The target is the ribosomal processing cysteine protease Prp.

Target sequence: MIRVTVLVDSEQHYAGIQMLGHAGLSDDHQEGQELVCAAVSALTFNMTNSVEQFTEDSFEVDQEEKSGAFHFRFTSNISSGSQLLMNSLVLGLQDIEEEYGEPYIKIRFKEV

Starting nanobody, numbered sequentially along the chain: EVQLVESGGGLVQAGGSLRLSCVASGIDIENSRLAWYRQPPGNERDWVATIGSKNPYYADSVKGRFTVSRDNAKNTLYLQMNSLEPEDTATYYCWDFRNRIWGQGTLVTVSS

Folding the sequences together gives this model.
């Protein structure tokens, strides 16, 4: 299961996102594991690259492939462009959670 | 201004039923994607159910026991909760995807 924590600031902006783990909890769901991992990775990579390419916002990112750990957070003010990119990422992840469910992904929101 | 107001929470015995309401203002329920979330005491806010233009989606822990619905004339979202368990004890929130807002919440306590 991929455990996703969306960091929400006092202005209700998504200030960061943390992920841990890999999709799937059982051996009999391997195709679903690969699909969910690929979808999450594509959305996450696209968000990070888009922030870097299309905004001037500062951020930190840390990634560990073995654990599936991914940590992203803004270190500057969050531009309207970055807000849209984060909103789009979270919406896409919510869509995956609704379609595939808890064996693969679980999203929670944490106020920071 | 968009507002969501939850109600209908209370104390109920295990195996009982309860119907939560979320009255919306500033948005049209008929054309909205909305969800129920819940926050157990001392825990993060977790997804429960989503309703939009497609069939509703449910978290695995509530499938078959909970039903999400809406009344477009009353601009109200409902959560019918059956076969309640102590683990369903939480503050329940409605969520509007477009505006990314919560209501104030309504407390459900399930006693054994």
């Amino acid at each position: 299961m991929i455990r996703v924590t969306v960091l929400v600031d006092s202005e209700q902006h998504y200030a960061g996102i943390q992920m841990l783990g890999h999709a799937g909890l059982s051996d009999d769901h391997q195709e679903g594991q690969e699909l969910v991992c690929a979808a999450v990775s594509a959305l996450t990579f696209n968000m990070t690259n888009s922030v870097e390419q299309f905004t001037e916002d500062s951020f930190e990112v840390d990634q560990e492939e073995k654990s599936g750990a991914f940590h992203f957070r803004f270190t500057s003010n969050i531009s309207s462009g970055s807000q849209l990119l984060m909103n789009s990422l979270v919406l896409g992840l919510q869509d995956i959670e609704e379609e595939y469910g808890e064996p693969y992904i679980k999203i929670r929101f944490k106020e920071v | 201004e968009v507002q969501l107001v939850e109600s209908g929470g209370g104390l109920v015995q295990a195996g009982g039923s309860l119907r939560l309401s979320c009255v919306a203002s500033g948005i049209d329920i008929e054309n909205s994607r909305l969800a129920w979330y819940r926050q157990p005491p001392g825990n993060e806010r977790d997804w429960v159910a989503t309703i939009g233009s497609k069939n509703p989606y449910y978290a695995d822990s509530v499938k078959g026991r909970f039903t999400v619905s809406r009344d477009n004339a009353k601009n109200t979202l409902y959560l019918q909760m059956n076969s309640l368990e102590p683990e369903d004890t939480a503050t329940y929130y409605c969520w509007d995807f477009r505006n990314r807002i919560w209501g104030q919440g309504t407390l459900v306590t399930v006693s054994s």

Every structure here, and every gain or loss in binding, is computed rather than measured.

Does Asn55Arg in the binder raise, lower or preserve predicted binding? It raises it, and this candidate becomes the working design. Position 55, in CDR2, gains length and a positive charge. Neither side chain touches the target steadily, so the contacts do not explain the gain.

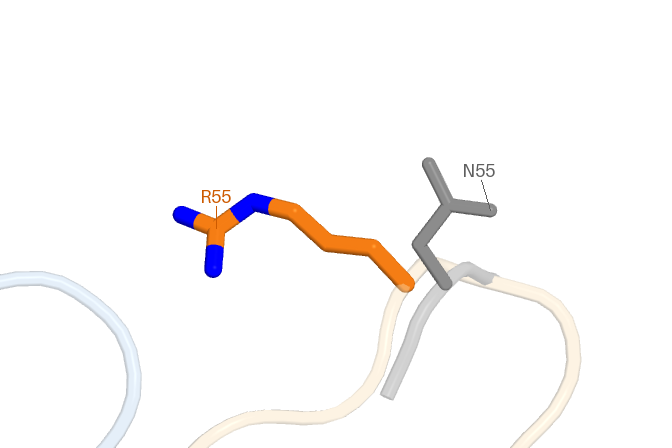
Asn55Arg, with the old side chain gray and the new one orange; target residues, blue in the close-ups, are too distant to appear. Throughout, dashed lines are the polar contacts of just the one model drawn; only those that persist from model to model count as bonds in the text.

Is Arg100Ser a favourable change? No, it is predicted to be strongly unfavourable. In CDR3, Arg100 hydrogen-bonds to the target's Gln12 backbone and Asn87, and packs against its Tyr14 and Asn87. With serine, no reliable binding arrangement emerges, probably because so short a side chain cannot reach these partners. Arg100 stays.

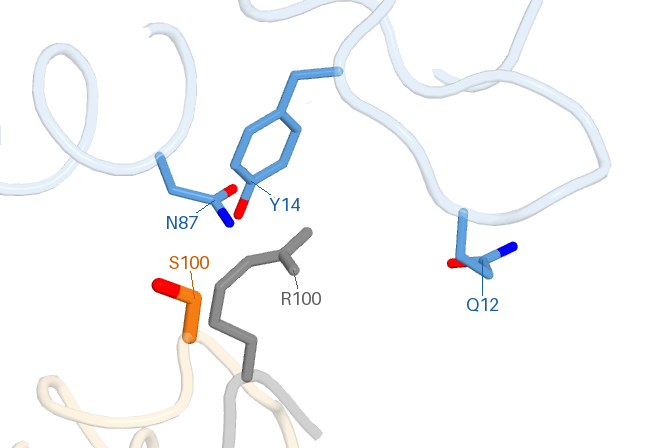
Arg100Ser beside target Gln12, Tyr14 and Asn87.

Do Ser53Glu and Arg100Gln together leave binding unchanged? No, predicted binding goes up, and both are kept. Gln100 gives up arginine's contacts with target Gln12 and Tyr14 but still packs against and hydrogen-bonds to Asn87. Position 53 in CDR2 has no steady partner before or after. In the framework, Asp46 gains packing and a salt bridge with target Arg108, while Asp60 leaves target Glu102. Neither substitution can be credited alone, but position 100 evidently does not need a positive charge.

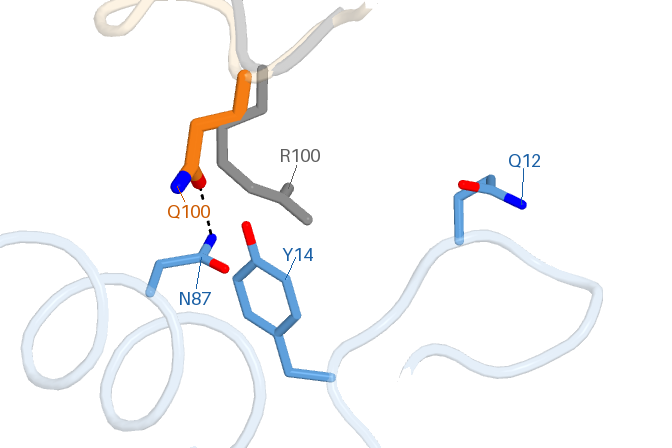
Arg100Gln beside target Gln12, Tyr14 and Asn87.

Would Arg33Lys, Trp95Gln and Phe97Tyr be a step backward? No, they are a predicted step forward, and all join the working design. Lys33 in CDR1 preserves the salt bridges to target Asp95 and Glu98. In CDR3, Tyr97 packs on target Leu91 and Gln94 as phenylalanine did. Gln95 hydrogen-bonds to target Tyr14 and Gln94, which tryptophan only grazed, so a slimmer amide may suit this polar spot, though it is not tested alone.

Elsewhere, the binder's Gln100 gains contacts with target Val90 and Gln94, and its Arg45 packs on target Phe109. Binder Glu44 loses its salt bridge to target Arg108 and its packing on Phe109, and binder Asp46 stops packing on target Lys106.

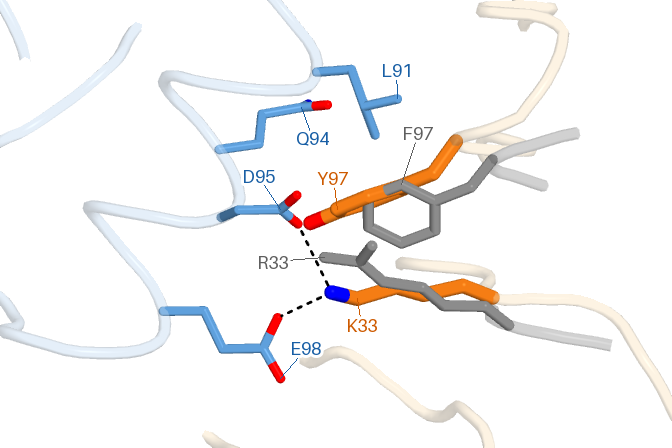
Arg33Lys and Phe97Tyr beside target Leu91, Gln94, Asp95 and Glu98.

Does Tyr57Trp raise, lower or preserve modelled binding? It raises it, so Trp57 is carried forward. Both rings pack against target Glu98 from CDR2, and the broader indole may cover that side chain better. Distant changes could also contribute: the binder's Tyr93 now hydrogen-bonds to target Glu111, and its Gly103 backbone to target Gln12.

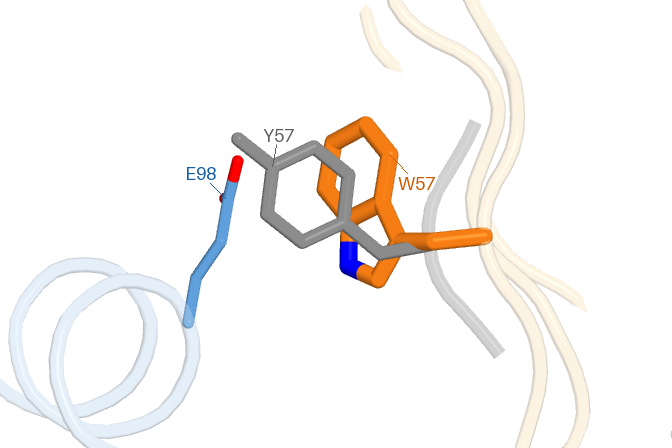
Tyr57Trp beside target Glu98.

Is it favourable to combine Lys33Ile, Tyr97Arg, Asn99His and Gln100Glu? No, predicted binding falls sharply, and the candidate is dropped. It has no dependable placement on the target. Isoleucine cannot make Lys33's salt bridge to target Glu98, arginine replaces a ring lying on target Leu91, and glutamate lacks glutamine's hydrogen-bond donor. Any of these could matter, whereas the binder's Asn99 only brushes target Asn87.

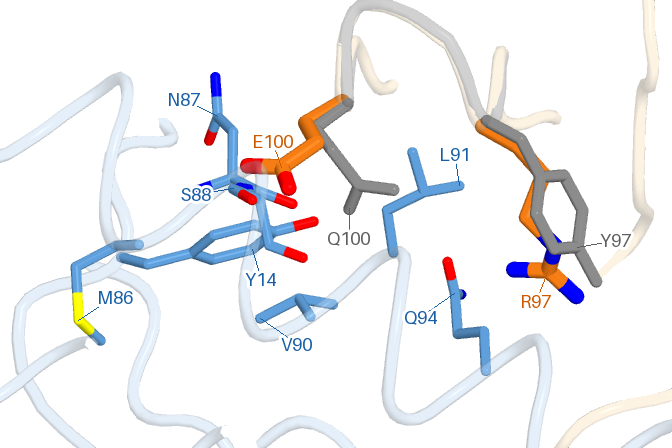
Gln100Glu and Tyr97Arg laid onto the earlier pose, near target Tyr14, Asn87, Val90, Leu91 and Gln94.

Do Ser32Tyr, Leu34Met, Pro56Thr and Asn99Thr leave binding unchanged? No, computed binding improves, and this becomes the working design. Positions 32 and 34 in CDR1 and 56 in CDR2 make no steady contact either way, and Thr99 in CDR3 skims target Asn87 as asparagine did. The binder's Glu44, Asp46 and Trp47 gain packing on target Phe109, Lys106 and Glu97, respectively. Asp46 loses its salt bridge to that lysine, and the hydrogen bonds from binder Tyr93 and Gly103 disappear. The benefit may be indirect, perhaps through loop shape.

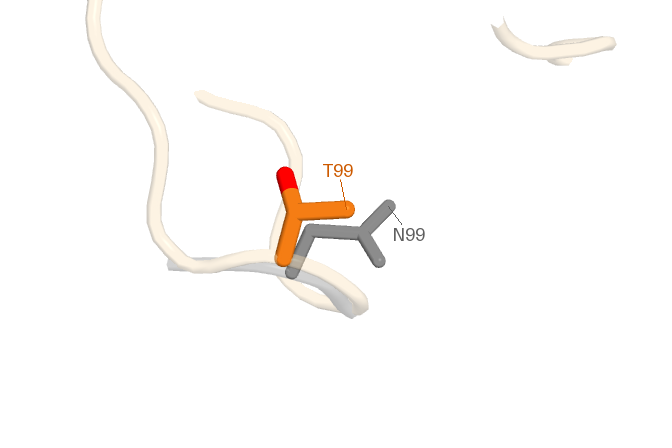
Asn99Thr, with no target residue near enough to be drawn.

Would Trp57Asp with Tyr97Ala be a step backward? Yes, a large predicted one, so both aromatics stay. In the working design, both rings pack on target Glu98. Trp57 also hydrogen-bonds to target Glu99, while Tyr97 hydrogen-bonds to target Glu98 and lies against Leu91 and Gln94. The candidate finds no convincing fit, plausibly because it strips away both rings and puts a negative charge beside acidic residues.

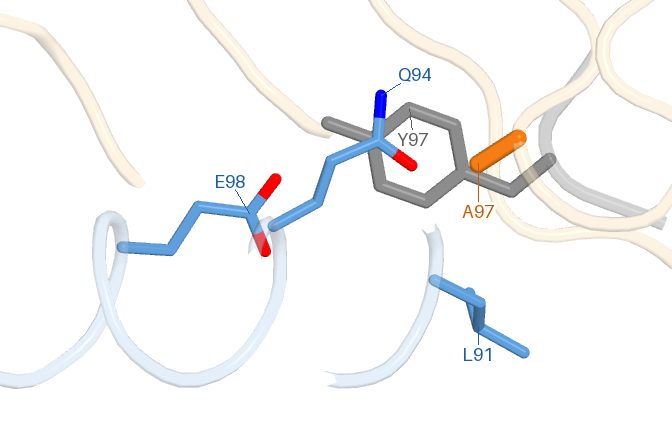
Tyr97Ala laid onto the earlier pose, near target Leu91, Gln94 and Glu98.

Does Tyr97Phe raise, lower or preserve predicted binding? It lowers it, and tyrosine is retained. Phenylalanine still packs on target Leu91, Gln94 and Glu98, but the hydrogen bond to Glu98 is gone. Only a hydroxyl separates the two designs, which suggests that this bond adds something to the ring's packing.

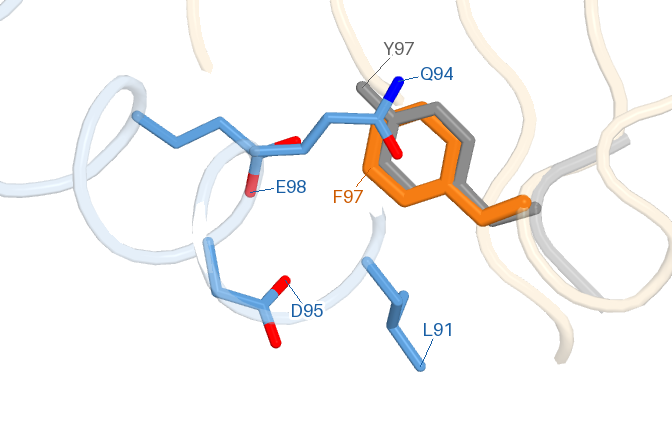
Tyr97Phe beside target Leu91, Gln94, Asp95 and Glu98.

Are Thr50Val, Arg55Met, Gln95Asp and Tyr97Ser favourable as a set? No, they are far worse in the prediction and are discarded. No trustworthy complex emerges. Valine lacks the hydroxyl that Thr50, in CDR2, offers target Glu98, and methionine cannot form the salt bridge that Arg55 by now makes with target Glu99. Aspartate shortens Gln95's reach toward target Tyr14 and Gln94, and serine removes Tyr97's ring. These possible costs cannot be separated.

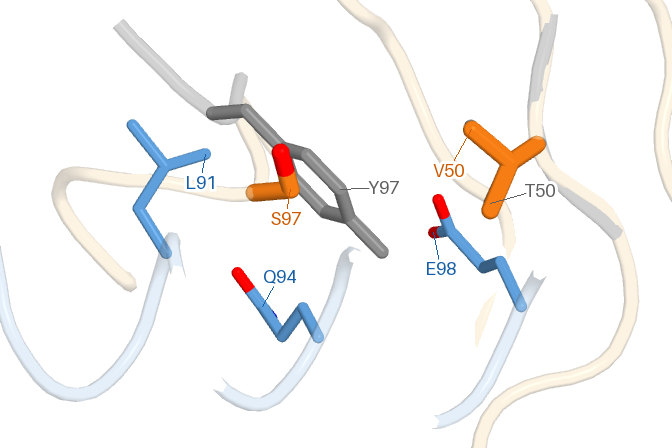
Tyr97Ser and Thr50Val laid onto the earlier pose, near target Leu91, Gln94 and Glu98.

Do Arg55Tyr, Tyr97Asn and Thr99Phe leave binding unchanged? No, modelled binding drops steeply, and none is kept. Tyr55 loses the salt bridge to target Glu99, and binder Trp57 loses its hydrogen bond to the same residue. Asn97 hardly reaches target Leu91, Gln94 and Glu98, suggesting that polarity cannot replace a ring here. The binder's Phe99 finds no steady partner to compensate.

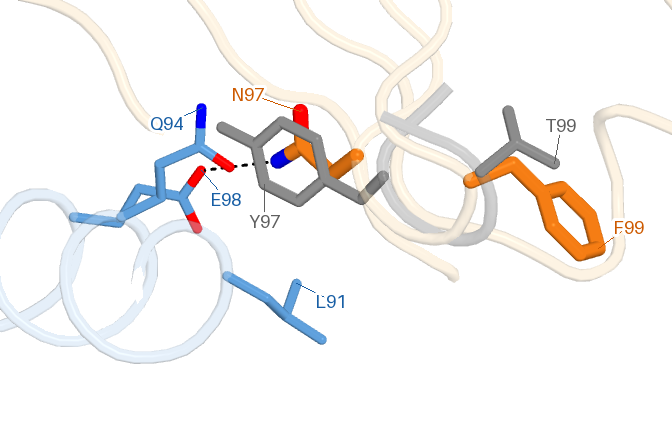
Tyr97Asn and Thr99Phe beside target Leu91, Gln94 and Glu98.

Would Lys33Arg with Tyr97Leu be a step backward? Yes, predicted binding worsens greatly, and the working design stands. Arg33 keeps the salt bridges to target Asp95 and Glu98. Leu97 packs on target Leu91 and Gln94 but loses both packing and hydrogen bonding with Glu98. That makes leucine the likelier cause, although the pair does not isolate it.

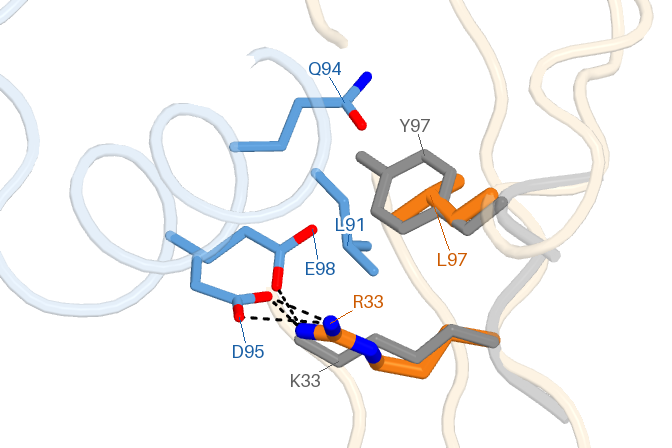
Tyr97Leu and Lys33Arg beside target Leu91, Gln94, Asp95 and Glu98.

Does Gln100Trp raise, lower or preserve computed binding? It lowers it a great deal, so glutamine stays. Tryptophan still packs on target Tyr14 and Asn87, but loses the hydrogen bonds to Tyr14 and Gln94 and the packing on Val90. A regained salt bridge from binder Asp46 to target Lys106 does not make up for this. Given the results with arginine, glutamine and serine, the site seems to need reach and flexible hydrogen bonding more than bulk.

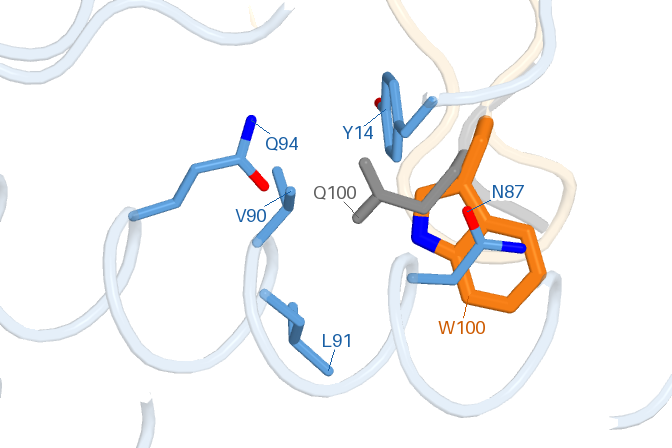
Gln100Trp beside target Tyr14, Asn87, Val90, Leu91 and Gln94.

Is the combination of Lys33Ile, Thr50Leu and Thr99Ser favourable? No, it is predicted to be much worse and is set aside. The model cannot place it with confidence. Hydrocarbon side chains replace Lys33's charge and Thr50's hydroxyl, probably depriving target Asp95 and Glu98 of polar partners. The binder's Thr99 has little contact to lose.

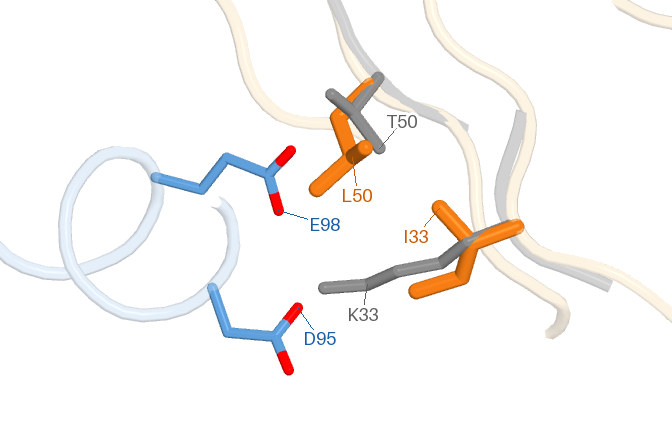
Lys33Ile and Thr50Leu laid onto the earlier pose, near target Asp95 and Glu98.

Do Arg55Asp, Tyr97Phe, Thr99His and Gln100Glu leave binding unchanged? No, expected binding goes far down, and all are rejected. No reliable arrangement is found. Asp55 reverses the charge facing target Glu99, and Glu100 cannot donate hydrogen bonds as glutamine can near target Tyr14 and Gln94. Tyr97Phe costs less on its own, so the other substitutions probably add to the loss, though position 99 starts with scarcely any contact.

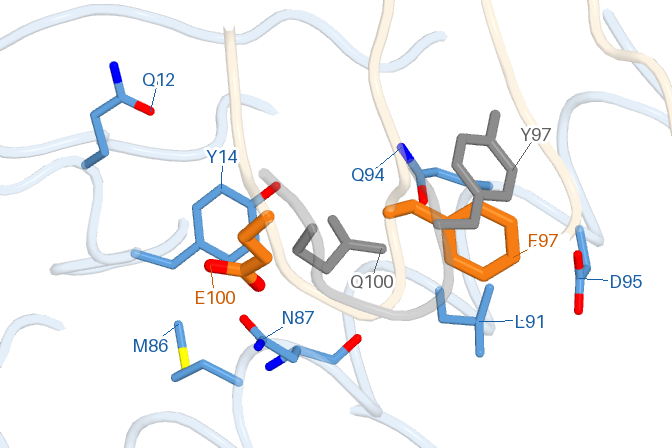
Gln100Glu and Tyr97Phe laid onto the earlier pose, near target Tyr14, Asn87, Leu91, Gln94 and Asp95.

Would Lys33Glu, Gln95Tyr, Tyr97Phe and Gln100Val be a step backward? Yes, a major one in the model, and the working design is unchanged. This candidate also lacks a credible fit. Glu33 would likely repel target Asp95 and Glu98, and Phe97 cannot hydrogen-bond to that glutamate. Bulky Tyr95 and nonpolar Val100 replace the amides that bond to target Tyr14 and Gln94.

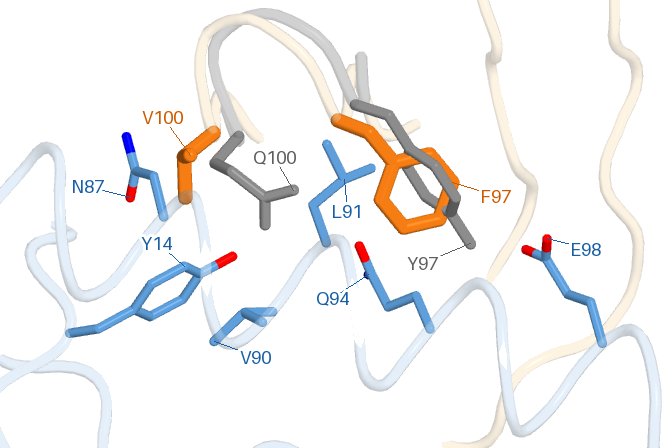
Gln100Val and Tyr97Phe laid onto the earlier pose, near target Tyr14, Asn87, Val90, Leu91, Gln94 and Glu98.

The best design overall is the working design completed by Ser32Tyr, Leu34Met, Pro56Thr and Asn99Thr. It is predicted to bind far better than the starting nanobody, with a confidently modelled interface.

Final sequence: EVQLVESGGGLVQAGGSLRLSCVASGIDIENYKMAWYRQPPGNERDWVATIGEKRTWYADSVKGRFTVSRDNAKNTLYLQMNSLEPEDTATYYCQDYRTQIWGQGTLVTVSS

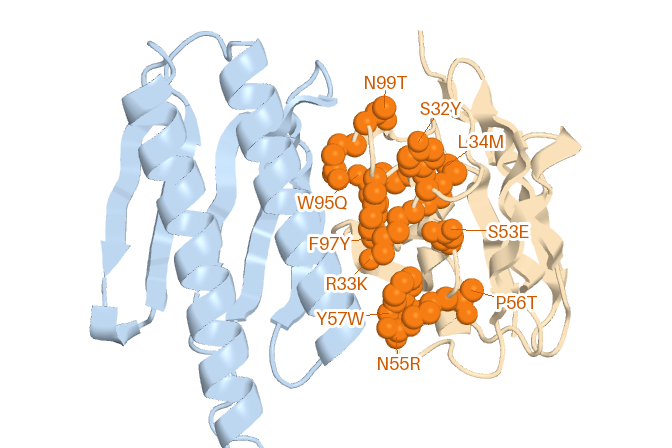
The final complex, with the target pale blue, the binder pale orange and the side chains that differ from the start as orange spheres.

Against the target's acidic helical patch of Asp95, Glu98 and Glu99, the predictions favor positive charges at binder positions 33 and 55, a hydroxyl at 50 and tryptophan at 57. At binder position 97 they favor tyrosine, whose ring covers target Leu91 and Gln94 while its hydroxyl reaches Glu98. Glutamines at binder positions 95 and 100 suit target Tyr14 and Gln94.

The framework supplies the rest of the modelled interface. Its Tyr37, Arg45 and Trp102 pack on target Phe109, and Tyr37 also hydrogen-bonds to target Gln94. Binder Glu44 and Asp46 lie along the target strand around Arg108, and binder Trp47 rests on target Glu97 and Glu98. These positions are never varied, so alternatives remain untested.

The clearest predicted things to avoid are losing the hydroxyl at binder position 97 and placing a tiny or bulky, rigid side chain at 100. Candidates with several substitutions also argue, less directly, against removing the ring at 97, putting acidic or nonpolar residues at 33 and 55, or replacing Thr50 with a hydrocarbon side chain.